# Minibinder design against the DsbD N-terminal domain

Target, a bacterial thiol:disulfide interchange protein containing a DsbD N-terminal domain: MSTIANLRKCKATMSAHLYILLSFLILMPTSQAQFNIRSETGLAESSHRRPLPAEEAFPFSTTRLNPKTIELIFLPAKAHYLYQHRFSFYLKQLEFNKTTSLEAFLPEGIAKTDEFFGAVEVYYDELKILITLPEAIIEKSVILIEYQGCADWGFCYPSRSVAIPIDTL

Starting binder, 66 residues: QSIKYFYFYDPNDGEPYEFMFKNKEVMYEFLEALKELLEESEEEEEESEDEEFFRQMYEQLLEQLQ

Predicted structure:
């Protein structure tokens, strides 16, 4: 219902005819009757605020955009946030057991004050990070991604380090 | 008011996992949620590696809270 309205909000005249045929009260019952239904279902689902495994709280994916750039996308779960200042990125060259810091672009976060780190910037929603690889060929290497996040109701996950083999990107 | 720490030692990992909680009440809520998760998984015939991980976490947190 809202998808059709969103697609056509610039063309109200033509959309109005279509809405008359399809919208025989769809738009009217949206505001008043929802109060009572929400109270019962919400209580049953959220009574314990079940902790998620870190992989479910902060799922991410990686995509190699070009030979020098990897895009990292985090999708934090509801009521979970990631600290901007807790991100670190490294290249570990396995043959030499050598670890070096990688440059990355992190977007502006949301200002927050929490009990754990005080004044911070955080991400509640989709987060896209661009990681820059060195110019040289980096065979037999892994990318180390370090991050940390918390649940709004008052606990923080351990700092997490995940290794991604370069040859899988 | 003081932050509470829980250091979880996974026998398969070299370094402890550091959880932080805003207070002891949230630690107890986390403990109870682990207990409920483990009770649900006991209906299965096999215990997965994830279930063993959570059982170790529950036992260690219970010990530290006592």
């Amino acid at each position: 219902m809202s998808t059709i309205a969103n697609l056509r909000k610039c063309k109200a005249t033509m959309s109005a005819h279509l809405y008359i045929l399809l919208s025989f009260l769809i738009l009217m019952p949206t505001s008043q009757a929802q109060f009572n239904i929400r109270s019962e279902t919400g209580l049953a689902e959220s009574s314990h605020r079940r902790p998620l495994p870190a992989e479910e709280a902060f799922p991410f994916s990686t995509t190699r955009l070009n030979p020098k750039t990897i895009e990292l996308i985090f999708l934090p779960a509801k009521a979970h946030y990631l600290y901007q200042h807790r991100f670190s990125f490294y290249l570990k060259q396995l043959e030499f057991n050598k670890t070096t810091s990688l440059e990355a672009f992190l977007p502006e976060g949301i200002a927050k004050t929490d009990e754990f780190f005080g004044a911070v910037e955080v991400y509640y929603d989709e987060l896209k990070i661009l990681i820059t690889l060195p110019e040289a060929i980096i065979e037999k290497s892994v990318i180390l991604i370090e991050y940390q996040g918390c649940a709004d109701w008052g606990f923080c996950y351990p700092s997490r380090s995940v290794a991604i083999p370069i040859d899988t990107l | 008011q003081s932050i509470k720490y829980f250091y979880f030692y996974d026998p398969n990992d070299g370094e402890p996992y550091e959880f932080m909680f805003k207070n002891k009440e949230v630690m107890y809520e986390f403990l109870e949620a682990l207990k409920e998760l483990l009770e649900e998984s006991e209906e299965e015939e096999e215990e997965s590696e994830d279930e063993e991980f959570f059982r170790q976490m529950y036992e260690q947190l219970l010990e530290q809270l006592q």

The target site comprised a short strand (Gly154 to Cys156) flanked by Trp153, Tyr157 and Pro158, a loop carrying Glu115, Phe116 and Phe117, and a stretch from Ser46 to Glu56 containing arginines and prolines. The binder's second strand and the loop after it lay along the target strand, while its two helices faced the arginines and prolines.

Nothing here was measured: all structures and binding effects were computed. Each step mutated the template, meaning the best design up to that point, and was compared with it.

## Helix 1 and the strand pairing

The first step was A33G, in helix 1, where the binder's Ala33 rested on target Pro51. The model predicted a stronger interface, and this became the template. Gly33 only grazed target Arg49, Arg50 and Pro51, but the pose shifted and binder Val26, Glu29 and Phe30 all gained contact with target Trp153. Losing the methyl group may have let the helix settle against that ring.

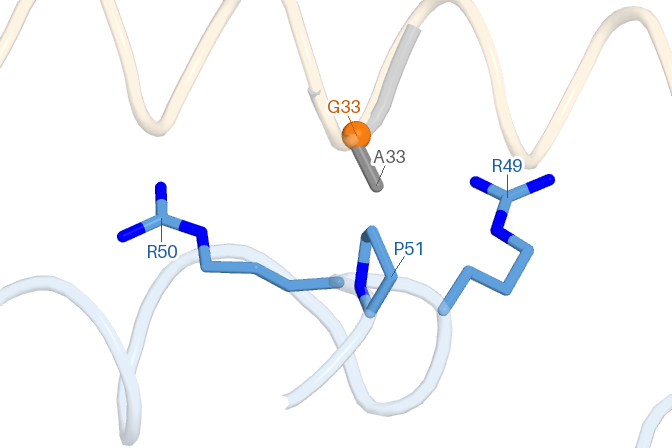
A33G near target Arg49, Arg50 and Pro51, with the old side chain in gray, the new in orange and target residues in blue. Throughout, dashed lines are the polar contacts of just the one model drawn; some don't hold up in repeat predictions, and the text doesn't count them.

M20N changed a strand 2 methionine that packed against target Phe116, Phe117 and Cys156 and shared a backbone hydrogen bond with Cys156. With it applied, binding was expected to weaken sharply. No reliable pose emerged, probably because a short, polar asparagine could not replace a flexible, greasy chain among aromatic rings.

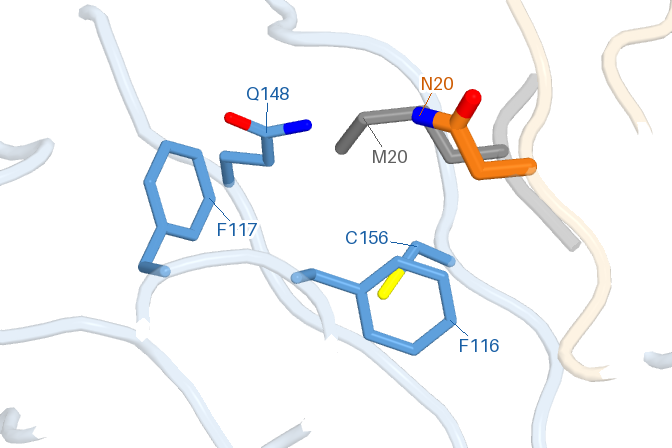
M20N with target Phe116, Phe117, Gln148 and Cys156.

E40Q removed the charge from helix 1's Glu40, which formed a salt bridge with target Arg50. It was predicted to be about neutral for affinity. In a shifted pose, Gln40 hydrogen-bonded to the same arginine, suggesting that the charge was dispensable.

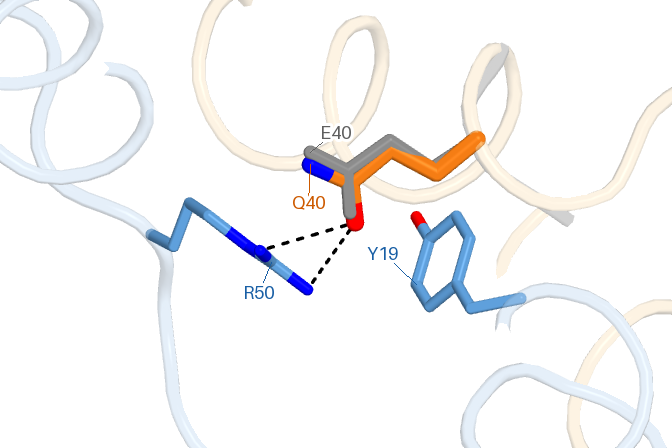
E40Q with target Tyr19 and Arg50.

K22L/V26S altered two binder residues. Lys22, in the loop, touched target Glu115 and Gly154, with a backbone hydrogen bond to the latter; Val26, in helix 1, lay against target Trp153 and Gly154. The computed verdict was much weaker binding than the template. The model could not place this variant with confidence. Serine may have stripped nonpolar cover from the tryptophan, but this step alone could not separate the mutations.

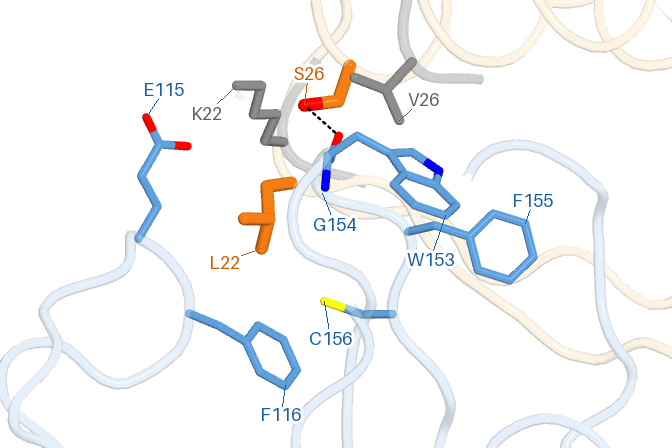
K22L/V26S with target Glu115, Phe116 and Trp153 to Cys156.

E40V returned to the glutamate paired with target Arg50. This variant was modelled as neither clearly stronger nor weaker. The pose moved and Val40 hardly reached the arginine, so even a polar contact seemed optional here.

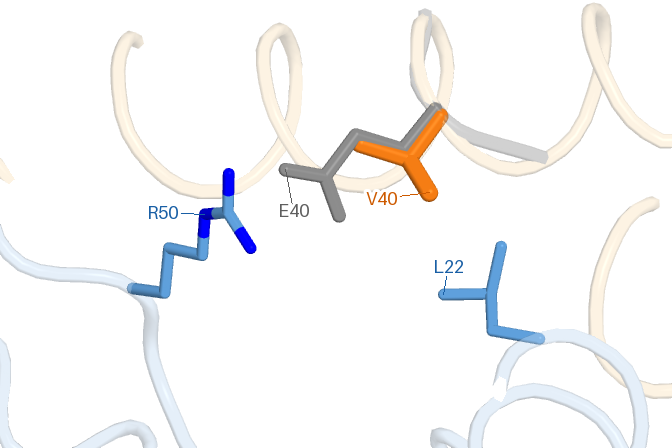
E40V with target Leu22 and Arg50.

## The strand edge and both helices

E18R/E44R reversed two binder charges. Glu18, in strand 2, brushed target Cys156, Tyr157 and Pro158, while Glu44, in helix 1, had no lasting target contact. The model said the interface weakened. In the altered pose, Arg18 brushed only Tyr157 and Pro158, and Arg44 stayed unengaged. These contacts explained little, although added positive charge may have been unwelcome at a site bearing arginines.

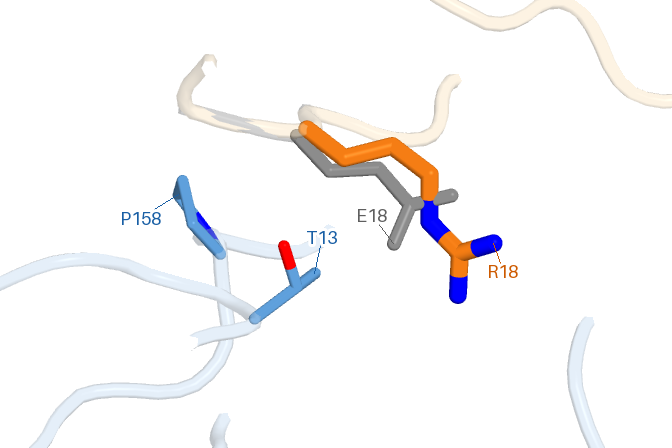
E18R, from the double mutant, with target Thr13 and Pro158.

L37I/D50N changed both helices. Binder Leu37 packed against target Arg50 and Pro51, whereas Asp50 made no consistent contact. With both applied, binding was expected to strengthen, and the pair entered the template. The pose shifted, with Ile37 keeping both partners and Asn50 lightly touching target Pro53 and Glu55. Removing a negative charge near that glutamate may have helped, as may isoleucine's different shape; neither mutation was tested alone.

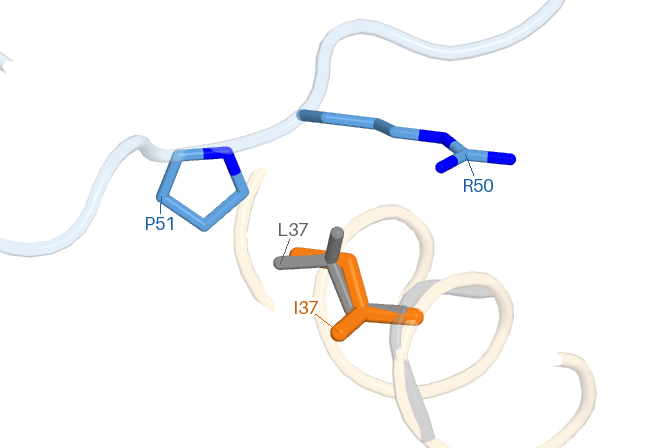
L37I, from the double mutant, with target Arg50 and Pro51.

F54L replaced the helix 2 ring that sat on target Pro53. Its predicted effect on affinity was roughly neutral. Leu54 had no steady partner, and as the pose moved, binder Ile37 lost its packing against target Pro51. Apparently neither contact was essential.

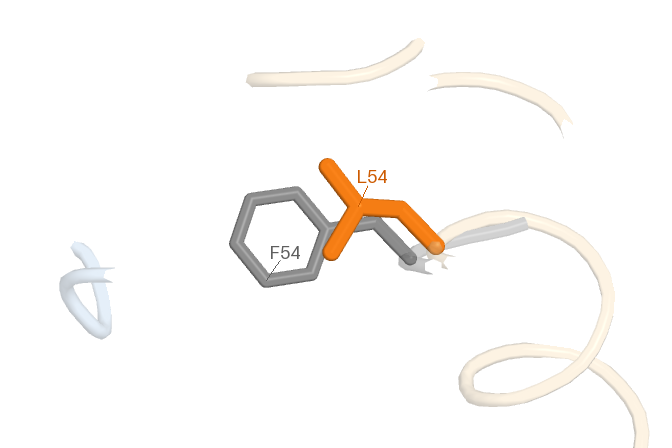
F54L, with no target residue close enough to draw.

## The face around target Pro158

F19L changed the strand 2 phenylalanine lying against target Tyr157 and Pro158. Computed binding fell far below the template's. The pose changed and Leu19 retained only Pro158. A smaller, nonaromatic side chain probably covered too little of this surface.

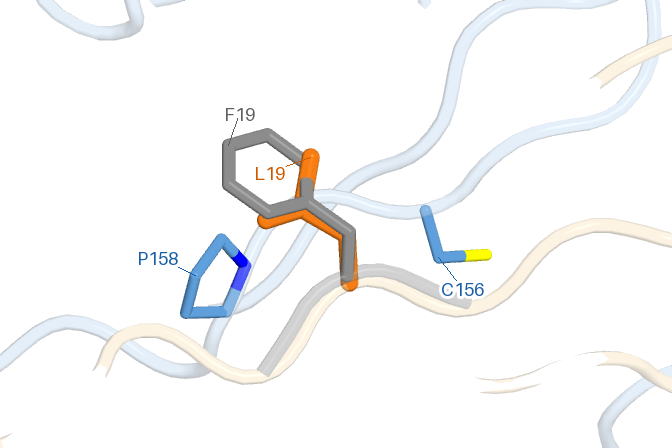
F19L with target Cys156 and Pro158.

F19W put tryptophan in place of that same phenylalanine against target Tyr157 and Pro158. This variant was predicted to be the stronger binder and became the template. Trp19 kept both contacts and added target Phe155, although binder Ile37 lost its packing on target Pro51 in the shifted pose. The order of leucine, phenylalanine and tryptophan suggested that this patch rewarded a broad aromatic face.

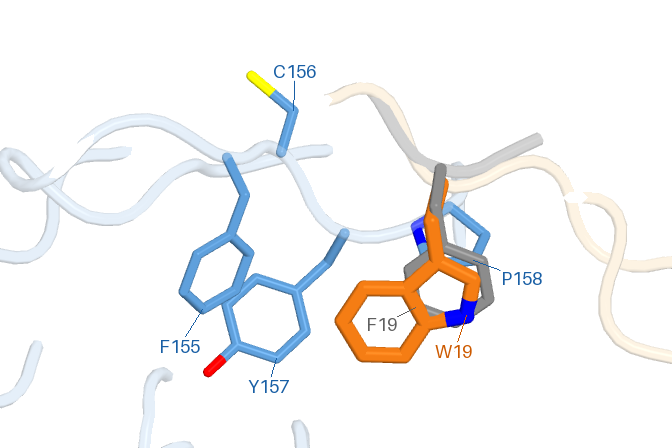
F19W with target Phe155, Cys156, Tyr157 and Pro158.

E18I made the neighboring glutamate nonpolar, at a position that only skimmed target Cys156, Tyr157 and Pro158. The model left the interface about as strong as before. Ile18 still only skimmed Tyr157 and Pro158, so its hydrophobic surface probably found little to bury.

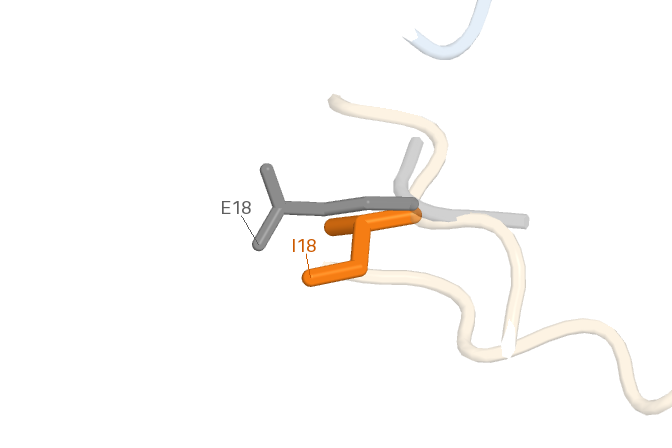
E18I, with no target residue close enough to draw.

Y7K/E18I combined that replacement of the lightly touching Glu18 with a mutation of Tyr7, a strand 1 residue with no stable target contact. Binding was expected to stay much the same. Despite a pose shift, Lys7 remained unengaged and Ile18 marginal, consistent with both lying outside the interface core.

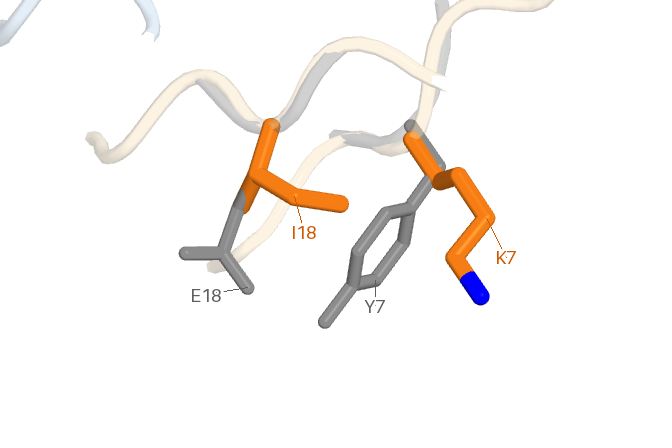
Y7K/E18I, with no target residue close enough to draw.

## The strands, the loop and the helix surface

K4Q neutralized Lys4, also in strand 1 and without a regular target partner. The prediction classed it as affinity-neutral. Gln4 found no partner either, which likely explained the indifference.

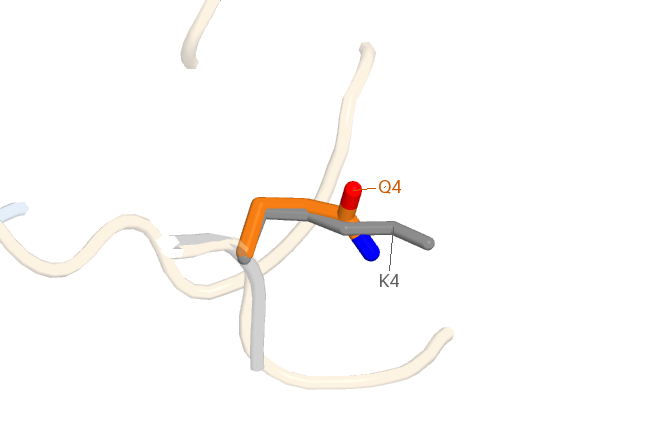
K4Q, with no target residue close enough to draw.

Y17H exchanged the strand 2 tyrosine resting on target Pro158. Computed binding was essentially unchanged from the template. His17 kept the contact, so a smaller ring appeared sufficient.

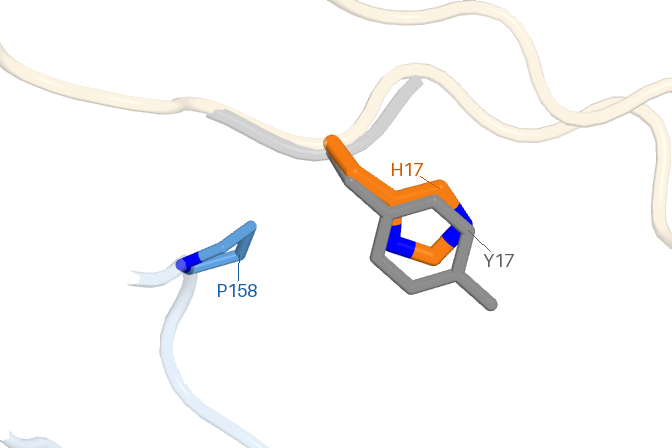
Y17H with target Pro158.

K22L was then tried alone, at the loop lysine that touched target Glu115 and was backbone-bonded to Gly154. The variant was modelled as about equal to the template. The pose shifted, but Leu22 preserved both contacts and the hydrogen bond, which does not require a particular side chain. This pointed to V26S as the likelier cause of the earlier double mutant's large loss, though the template had since changed and V26S was never tested alone.

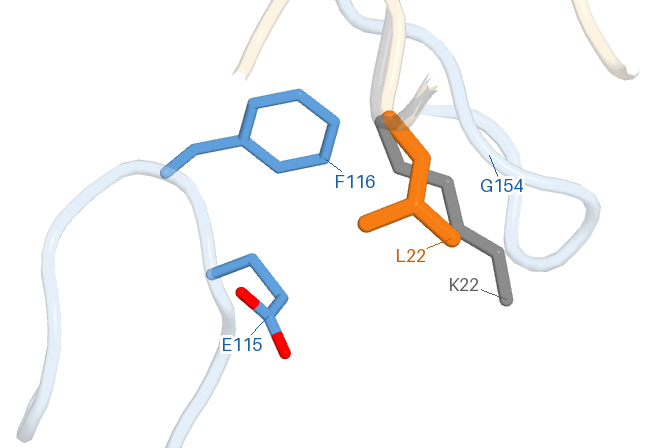
K22L with target Glu115, Phe116 and Gly154.

E36R reversed the charge of helix 1's Glu36, which grazed target Ser46 and Arg50. The model said the interface held about steady. Arg36 made no persistent contact, suggesting that the glutamate had contributed little.

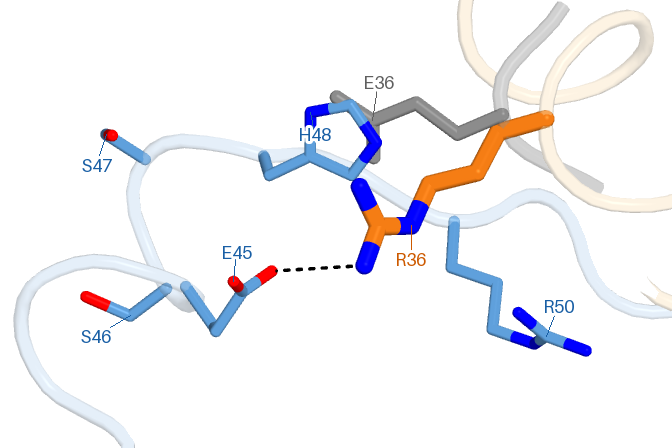
E36R with target Glu45, Ser46, Ser47, His48 and Arg50.

## What the target favored

The best design carried F19W/A33G/L37I/D50N. It had a confidently modelled interface and was predicted to bind far better than the starting design.

Final binder: QSIKYFYFYDPNDGEPYEWMFKNKEVMYEFLEGLKEILEESEEEEEESENEEFFRQMYEQLLEQLQ

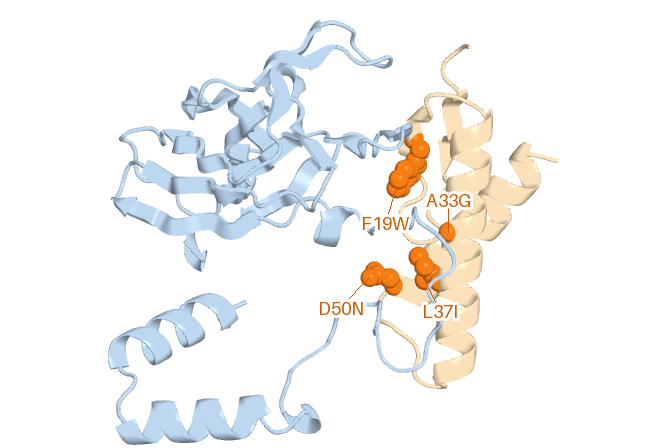
The final complex, with the target in pale blue, the binder in pale orange and the side chains that differ from the start as orange spheres.

The predictions favored a hydrophobic core around the backbone pairing of binder residues 20 and 22 with target Cys156 and Gly154. Binder position 19 did best with a large aromatic group spanning target Phe155, Tyr157 and Pro158. Position 20 favored methionine over asparagine against target Phe116 and Phe117. In helix 1, the predictions favored glycine at 33, with Val26 and Phe30 against target Trp153. Binder Ile37 and Asn50 were supported only as a pair.

Binder positions 4, 7, 17, 22, 36, 40 and 54 tolerated the replacements tried, as did 18 with isoleucine, and the salt bridge to target Arg50 appeared optional. The predictions argued against leucine at 19, a short polar residue at 20 and probably at 26, and arginines at 18 and 44 together.